Recognition of an ABM domain by an antibody Fv

The target was an ABM domain-containing protein, possibly represented here by just one domain. Its site for the antibody was a largely helical surface mixing acidic, polar and small hydrophobic side chains. All structures and binding effects described here were computed, not measured.

Target sequence: MTISVIANIKAKSDQKETLEALLKSVIEPTLQEEGCLKYELYISENDSSRYFFLEEWRSREDLNIHLASDYIQSLFGNIQSLIESSDIVEIKKI

Starting Fv: VH: QVQLQQPGAELVKPGASVKLSCKASGYTSKYTGIHWVKQRPGRGLEWIGRIDLGNGGTAYNEKFKSKATLTVDKPSSTAYMALSSLTSADSAVYYCARLLVLGGTLTFYWGQGTTLTVSS VL: QAVVTQESALTTSPGETVTLTCRSSTGAVTDNNVANWVQEKPDHLFTGLIGGMNKRAPGVPARFSGSLIGDKAALTITGGQTEDEAIYFCALFYDFFWVFGGGTKLTVL

In silico complex, binder last:
């Protein structure tokens, strides 16, 4: 069963450009993972410092492989000082 | 493909410091992580920490935070682990390893290890 | 600090099925621990067998499988062979760090 994820990431007011560059940098390697079905980055039309990843993963195991990868672990470490908040949720179509 | 090169052995005296190297060759990126693992006979493997080759960002096992310091030389794609205040308990084989997503799975790819002997 | 515990030694015979286990001191092992299994053969020859709990690395024989059994990660060797005599380590991921077990010495007689 596929796993759908929304990640909601809010930049600190002076860190938007640095955060955006880091978030963009993981798109291509993520798309190369066999288990990645969708990985898209969006910016809020109502808040230019707020970013969303829309993701779909082939399985729970594939999502967990992604989260444990060195490049995602590096991203998590590098963005902590740049973000005001983050909220990562799994979702289901109803 | 990707290779991790480590010196075979180091001999040091108690109380000294040593700096162990791990040179990555083949494909690397700014996101390439180098993991360090300690192996003593009969004690299994102990994860020491990880360092990013591109930005020097680190994560440590808390047990090793006062013993080990991870650094990188970006131009040579070489990671270093400095071990301080050496005692006989630090005598071990130290591996560097790369964690890769390949063939749909996530696994470690290991260097050959450096045998560190701390002896008077 | 998490501790990962494995059987210290197990003995099997060619053709038999054997299961090695991997326990976490923090509670039940789950898919979030991204269990990895590594084989060590003589002269410090390390080979990754299983990652992501249950996915074989490229080139690893089908007789090796990973799973969850109860509260533990497990490595099952179905129809073990004499060349499977080795030390087997598991590693569990805890959000941003890894913990290895003490290893299981598997003897094939």
């Amino acid at each position: 069963m596929t796993i759908s994820v929304i990640a909601n990431i809010k930049a600190k007011s002076d860190q938007k450009e640095t955060l955006e560059a880091l978030l963009k940098s993981v798109i291509e390697p993520t798309l190369q993972e066999e288990g990645c079905l969708k990985y898209e980055l969006y910016i809020s039309e109502n808040d230019s410092s707020r970013y969303f990843f829309l993701e779909e993963w082939r399985s729970r195991e594939d999502l967990n492989i992604h989260l444990a990868s060195d490049y995602i672990q590096s991203l998590f470490g590098n963005i902590q000082s740049l973000i005001e908040s983050s909220d990562i949720v799994e979702i289901k179509k109803i | 493909q990707v290779q991790l090169q480590q010196p075979g052995a180091e001999l040091v005296k108690p109380g000294a410091s040593v700096k162990l190297s791990c040179k990555a060759s083949g494909y690397t990126s700014k996101y390439t992580g180098i993991h360090w693992v300690k192996q003593r006979p009969g004690r299994g493997l102990e994860w020491i920490g990880r360092i990013d080759l591109g930005n020097g960002g680190t994560a440590y096992n808390e047990k090793f935070k006062s013993k080990a310091t991870l650094t990188v030389d970006k131009p040579s794609s070489t990671a270093y682990m400095a071990l301080s205040s050496l005692t006989s308990a630090d005598s071990a084989v130290y591996y560097c390893a790369r964690l890769l997503v390949l063939g749909g799975t996530l696994t470690f790819y290991w260097g050959q290890g450096t045998t560190l002997t701390v002896s008077s | 600090q998490a501790v990962v515990t494995q059987e210290s030694a197990l003995t099997t015979s060619p053709g038999e099925t054997v299961t090695l286990t991997c326990r976490s001191s923090t509670g039940a092992v789950t898919d979030n621990n991204v269990a990895n299994w590594v084989q060590e053969k003589p002269d410090h020859l390390f080979t990754g067998l299983i990652g992501g709990m249950n996915k074989r690395a490229p080139g690893v024989p089908a007789r090796f499988s990973g799973s969850l059994i109860g509260d533990k990660a497990a490595l099952t060797i179905t129809g073990g062979q004499t060349e499977d005599e080795a030390i087997y380590f598991c590693a569990l991921f805890y959000d941003f760090f890894w913990v290895f077990g003490g290893g299981t010495k598997l003897t094939v007689l």

Numbering is sequential along each chain. Antibody residues carry VH or VL, and unprefixed residues are the target's. The starting Fv covered Ile65 and Ala68, with VH reaching toward Asp70 and Ser74, and VL toward Glu61 and Asp62. Each round was compared with the parent, the best design so far.

1. Two arginines entered together: VH Gly33 to Arg in CDR-H1 and VH Asn55 to Arg in CDR-H2. The glycine backbone had hydrogen-bonded to Asp70, and the asparagine to Asn78. The pair was predicted to be strongly deleterious, and no reliable pose emerged. A long side chain may not have fitted where glycine approached Asp70, although either substitution could have been responsible.

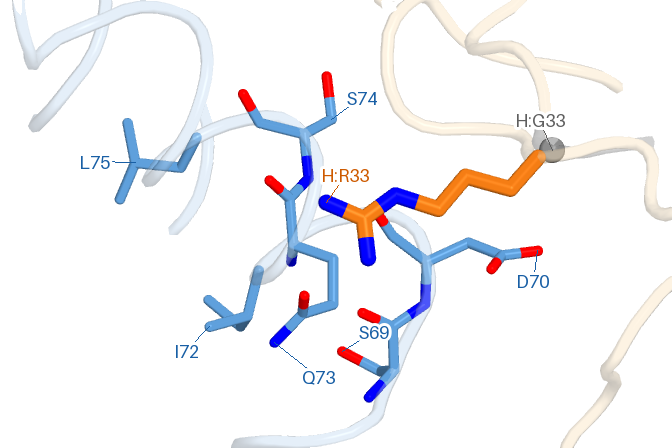
VH Gly33 to Arg, overlaid on the parent's pose near Asp70 and Ser74, with the old side chain gray, the new orange and target residues blue. Here and below, any dashes link polar atoms that lie close in one sampled model; only those that persist from model to model count as bonds in the text.

2. VL Asn32 to Arg in CDR-L1 and VL Asn54 to Ser in CDR-L2 replaced residues that only grazed Asn64 and Glu61, respectively. Predicted to be beneficial, the variant became the parent. The arginine remained peripheral, but the serine hydrogen-bonded to Glu61, and VH His35 gained packing against Asp70. A short hydroxyl donor plausibly suited the carboxylate.

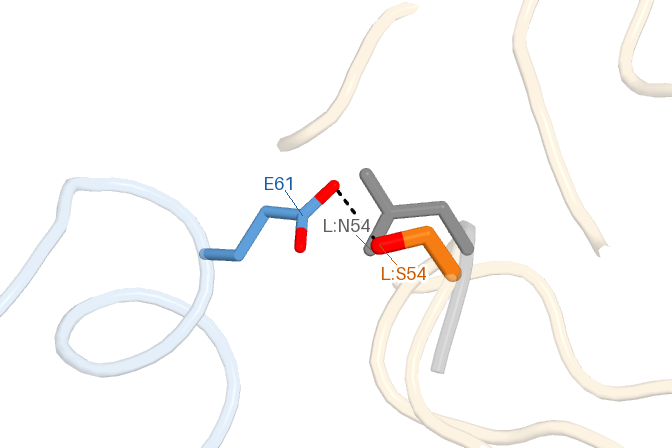
VL Asn54 to Ser beside Glu61.

3. In CDR-H3, VH Val101 to Tyr was paired with VH Thr105 to Ile. The valine had rested on Glu33 and Ile65, while the threonine brushed Ile65. The predicted effect was neutral, and the parent was kept. The tyrosine retained both contacts and hydrogen-bonded to the Glu34 backbone, whereas the isoleucine found no stable partner. VL Asp31 lost its packing on Arg60, perhaps offsetting the gain.

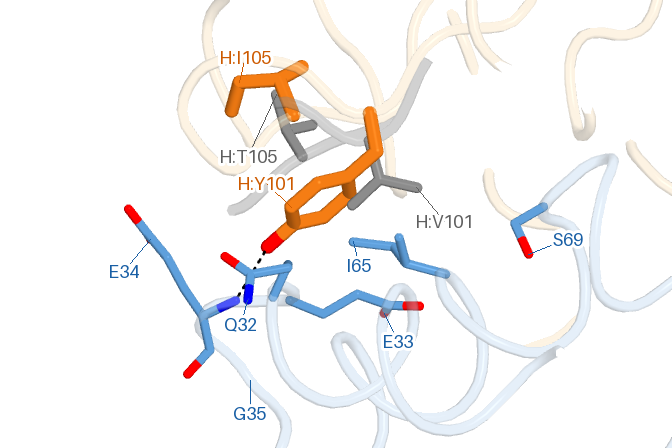
VH Val101 to Tyr and VH Thr105 to Ile near Glu33, Glu34 and Ile65.

4. VH Gly104 to Arg in CDR-H3 accompanied VL Gly52 to Asp in CDR-L2. The first glycine had lightly touched Glu34, Asp62 and Ile65, the second Glu61 and Ile65. Together they were predicted to be neutral and were not retained. The arginine formed salt bridges with Glu61 and Asp62, though close to the like-charged Arg58, and the aspartate hydrogen-bonded to Asn64. However, VH His35 released Asp70 and VH Asp52 released Ser74, so one end of the site apparently gained at the other's expense.

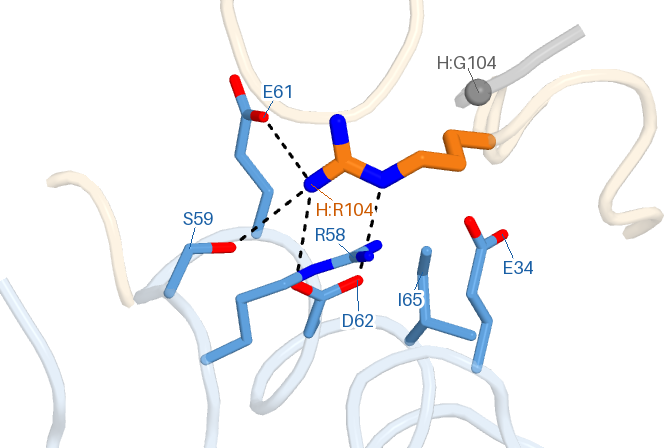
VH Gly104 to Arg near Arg58, Glu61 and Asp62, with the parent overlaid on the variant's pose.

5. VH Gly57 to Phe in CDR-H2 was combined with VL Met53 to Ile and VL Lys55 to Arg in CDR-L2. The glycine had made no lasting contact, the methionine had skimmed Glu61, and the lysine had paired with Asp62 and lain against Ile65. The combination was predicted to be beneficial and was carried forward. The phenylalanine covered Gly77, the isoleucine stayed marginal, and the arginine bridged Glu61 and Asp62 while hydrogen-bonding to Ser59. Glycine leaves a helix surface open to a flat ring, and guanidinium can engage several acceptors, so both may have contributed.

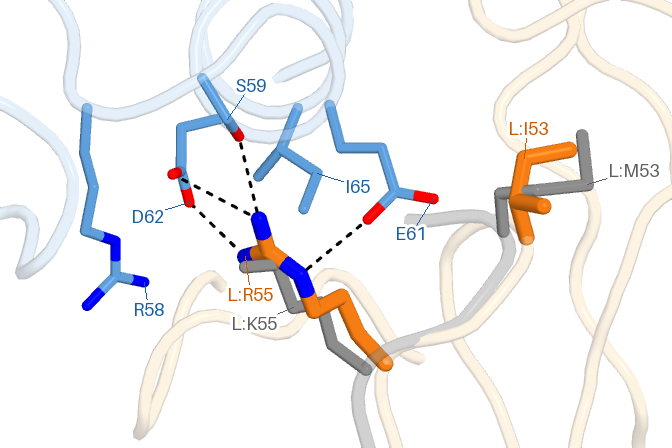
VL Lys55 to Arg and VL Met53 to Ile near Ser59, Glu61 and Asp62.

6. VH Tyr31 to Thr in CDR-H1 came with VH Leu106 to Tyr in CDR-H3. The original tyrosine had contacted Ser25 and Tyr71, and the leucine had covered Ile65 and Ala68. A strongly deleterious effect was predicted. The threonine scarcely reached Tyr71, while the new tyrosine kept Ile65 and bonded to the Glu34 backbone but left Ala68. A large polar ring may have fitted this hydrophobic patch poorly.

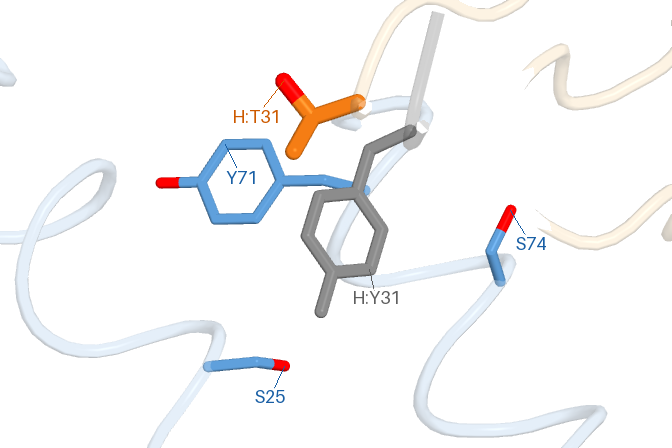
VH Tyr31 to Thr near Ser25 and Tyr71.

7. VH Tyr31 to Asn was tried with VH Leu106 to Tyr, again replacing the ring on Ser25 and Tyr71 and the leucine on Ile65 and Ala68. This pair was also predicted to be strongly deleterious. The asparagine packed against Tyr71, and the tyrosine touched Ile65 and hydrogen-bonded to the Ala68 backbone. Loss of the leucine's close fit was a plausible shared cause, although it was never tested alone.

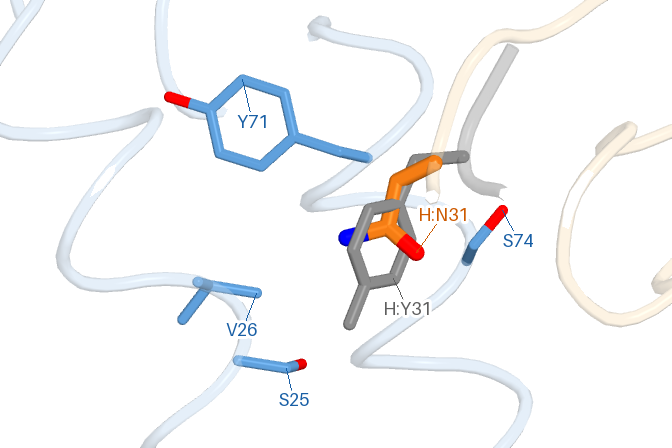
VH Tyr31 to Asn near Ser25 and Tyr71.

8. VL Val34 to His in CDR-L1 and VL Phe93 to Met in CDR-L3 altered neighboring contacts, the valine's with Asn64 and Ile65 and the phenylalanine's with Ala68 and Gln73. The prediction was strongly deleterious, and the complex could not be modelled with confidence. Histidine may have crowded the helix, or methionine may have lacked the ring's rigid surface.

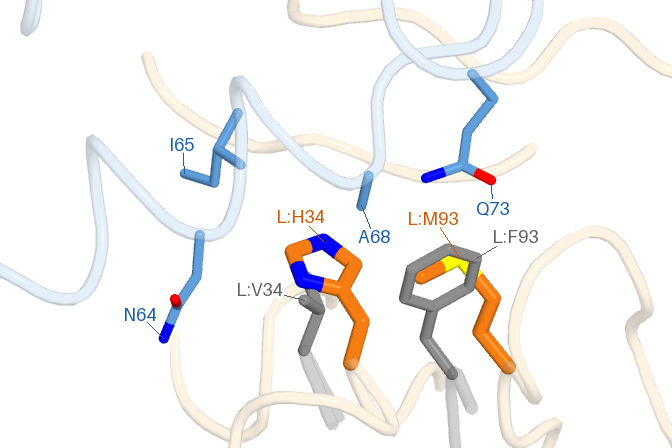
VL Val34 to His and VL Phe93 to Met near Asn64, Ile65, Ala68 and Gln73.

9. VL Asp31 to Asn removed a CDR-L1 negative charge near Glu61, while VL Phe93 to Gln replaced the ring on Ala68 and Gln73. The variant was predicted to be deleterious. The asparagine only grazed Asn64. The glutamine touched Ala68 and bonded to its backbone but lost Gln73, as did VL Asp95. Relief of repulsion apparently did not repay the loss of aromatic packing.

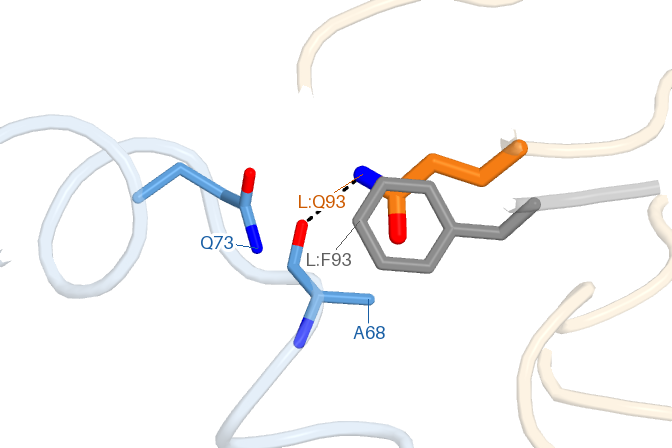
VL Phe93 to Gln near Ala68 and Gln73.

10. VH Thr32 to Ser in CDR-H1 and VH Thr105 to Ser each removed a methyl group. The first threonine had no regular partner, and the second had brushed Ile65. The substitutions were predicted to be beneficial, giving a new parent. Neither serine held the target, so direct contacts offered no explanation. The loops may have settled better, since VH His35 regained packing on Asp70 and VL Val34 on Ala68.

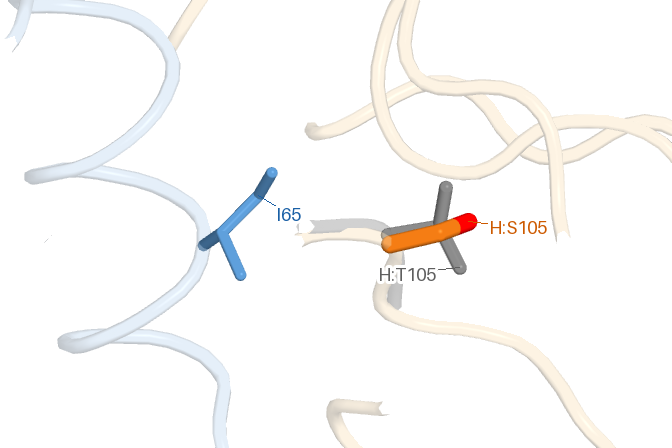
VH Thr105 to Ser near Ile65.

11. VH Phe57 to Thr and VL Ile53 to Arg replaced side chains lying on Ser74 and Gly77 and on Glu61, respectively. With a neutral prediction, the parent stood. The threonine hydrogen-bonded to Asn78 and the arginine formed a salt bridge with Glu61. These gains may have balanced the loss of the ring and of the salt bridge between VH Arg50 and Asp70.

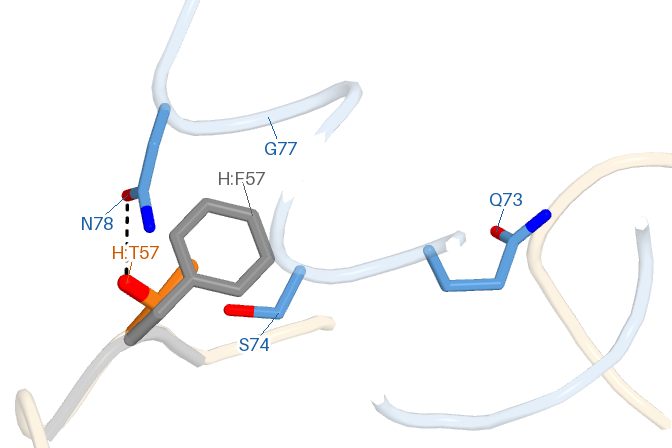
VH Phe57 to Thr near Ser74, Gly77 and Asn78.

12. VH Phe57 to Ser was joined by VL Phe96 to Ser in CDR-L3. The former ring had covered Ser74 and Gly77, while the latter just reached Gln73. This exchange was predicted to be strongly deleterious. Both serines made only glancing contacts, and VH Arg50 lost its bonds to Asp70 and Ser74. Since a small residue at VH 57 had been tolerated in round 11, VL Phe96 may have had a supporting structural role.

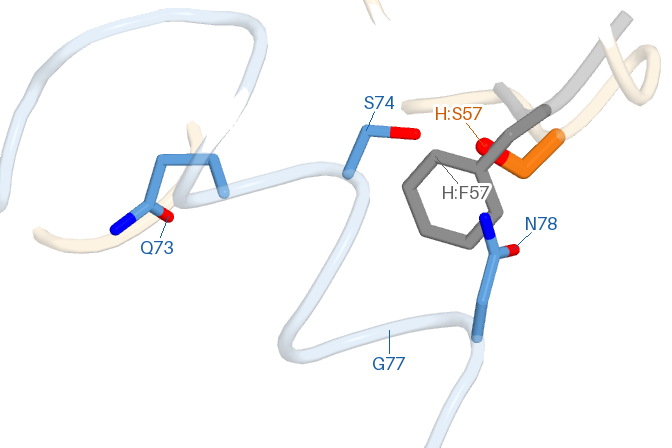
VH Phe57 to Ser near Ser74, Gly77 and Asn78.

13. VL Arg32 to Thr, framework VL Gly51 to Ser and VL Phe93 to Met were made together. The arginine had skimmed Asn64, the glycine had skimmed Ile65, and the ring had spanned Ala68 and Gln73. The predicted outcome was strongly deleterious. Threonine and serine stayed marginal, methionine held only Ala68, and VL Val34 left Ile65. As in round 9, losing the ring's reach to Gln73 may have mattered.

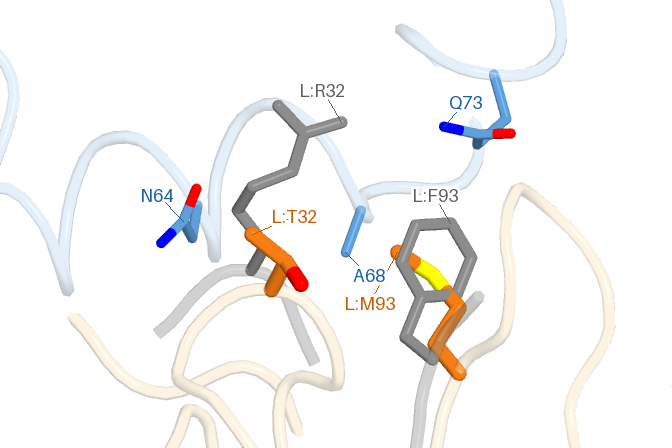
VL Phe93 to Met and VL Arg32 to Thr near Asn64, Ala68 and Gln73.

14. VL Val34 to Ile, VL Gly52 to Thr and VL Phe96 to Leu came next. The valine had touched Asn64, Ile65 and Ala68, the glycine had grazed Glu61 and Ile65, and the phenylalanine Gln73. The set was predicted to be strongly deleterious. Isoleucine kept only Asn64, threonine packed on Glu61 and Ile65, and leucine remained peripheral. VH Val101 lost Glu33 and Ile65, suggesting that added bulk displaced the helix.

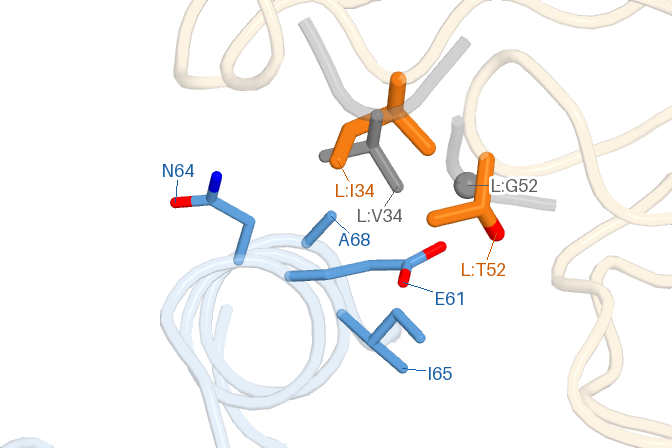
VL Val34 to Ile and VL Gly52 to Thr near Glu61, Asn64, Ile65 and Ala68.

15. VL Val34 to Phe was paired with VL Arg55 to Lys. The valine had sat against Asn64, Ile65 and Ala68, and the arginine had engaged Ser59, Glu61, Asp62 and Ile65. The variant, predicted to be strongly deleterious, had no dependable pose. Lysine had been accommodated in the starting Fv, making crowding by phenylalanine the likelier cause.

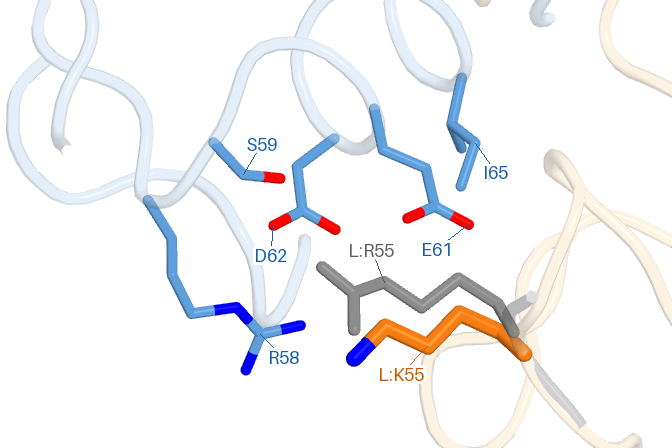
VL Arg55 to Lys, overlaid on the parent's pose near Ser59, Glu61 and Asp62.

16. VH Tyr31 to Gly removed the ring on Ser25 and Tyr71, and VH Val101 to Ile enlarged the residue on Glu33 and Ile65. The pair was predicted to be beneficial and became the parent. The glycine made no sustained contact, while the isoleucine kept both partners and added Ser69, probably filling spare room. The tyrosine thus appeared dispensable, pointing further to VH Leu106 to Tyr as the liability in rounds 6 and 7.

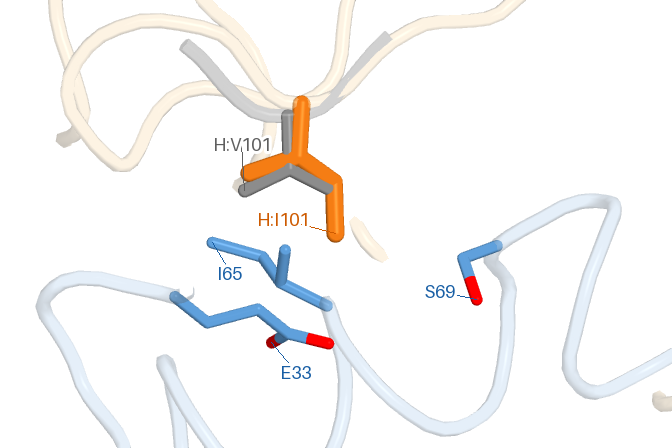
VH Val101 to Ile near Glu33, Ile65 and Ser69.

17. VH Phe57 to Ile and VL Arg55 to His replaced the ring over Ser74 and Gly77 and the salt bridges to Glu61 and Asp62. A strongly deleterious result was predicted, with no trustworthy pose. Histidine, shorter and mostly uncharged, probably could not serve the acidic pair, although the isoleucine may have shared the cost.

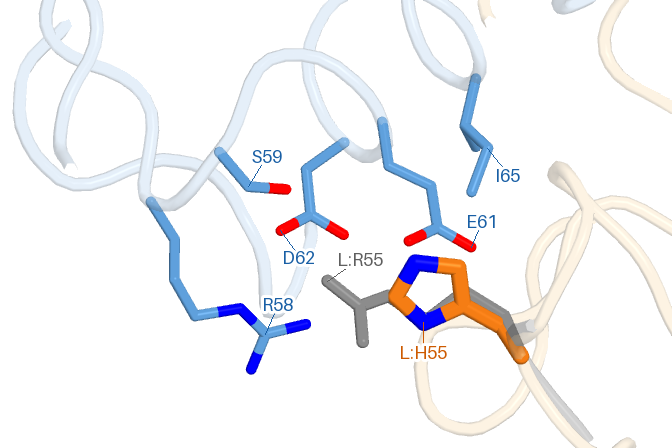
VL Arg55 to His, overlaid on the parent's pose near Ser59, Glu61 and Asp62.

The best design was that of round 16, which also carried the substitutions of rounds 2, 5 and 10. It was predicted to be a large improvement on the starting Fv, with a confidently modelled interface.

Final Fv: VH: QVQLQQPGAELVKPGASVKLSCKASGYTSKGSGIHWVKQRPGRGLEWIGRIDLGNGFTAYNEKFKSKATLTVDKPSSTAYMALSSLTSADSAVYYCARLLILGGSLTFYWGQGTTLTVSS VL: QAVVTQESALTTSPGETVTLTCRSSTGAVTDRNVANWVQEKPDHLFTGLIGGISRRAPGVPARFSGSLIGDKAALTITGGQTEDEAIYFCALFYDFFWVFGGGTKLTVL

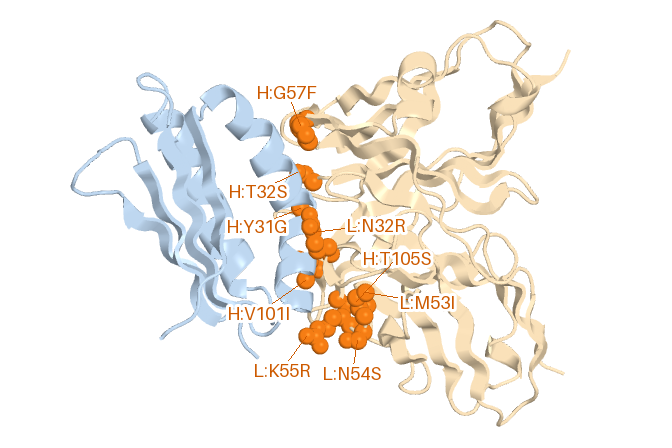
The final complex, with the target pale blue, the Fv pale orange and side chains differing from the start as orange spheres.

The predictions favored a closely fitted hydrophobic center with polar contacts on both sides, although no substitution was tested alone. Ile65 and Ala68 suited the aliphatic VH Ile101, VH Leu106 and VL Val34, with VL Phe93 spanning Ala68 and Gln73. Glu61 and Asp62 favored a long cation at VL 55 and a small hydroxyl donor at VL 54. At the other end, VH His35, VH Arg50 and VH Asp52 supplied polar partners for Asp70 and Ser74, while VH Phe57 covered Ser74 and Gly77. Small residues served at VH 31, 32 and 105.

The predictions argued against enlarging VL Val34, putting arginine at VH 33, tyrosine at VH 106 or histidine at VL 55, and giving up the rings at VL 93 and 96. New salt bridges brought no predicted advantage when existing bonds to Asp70 were lost.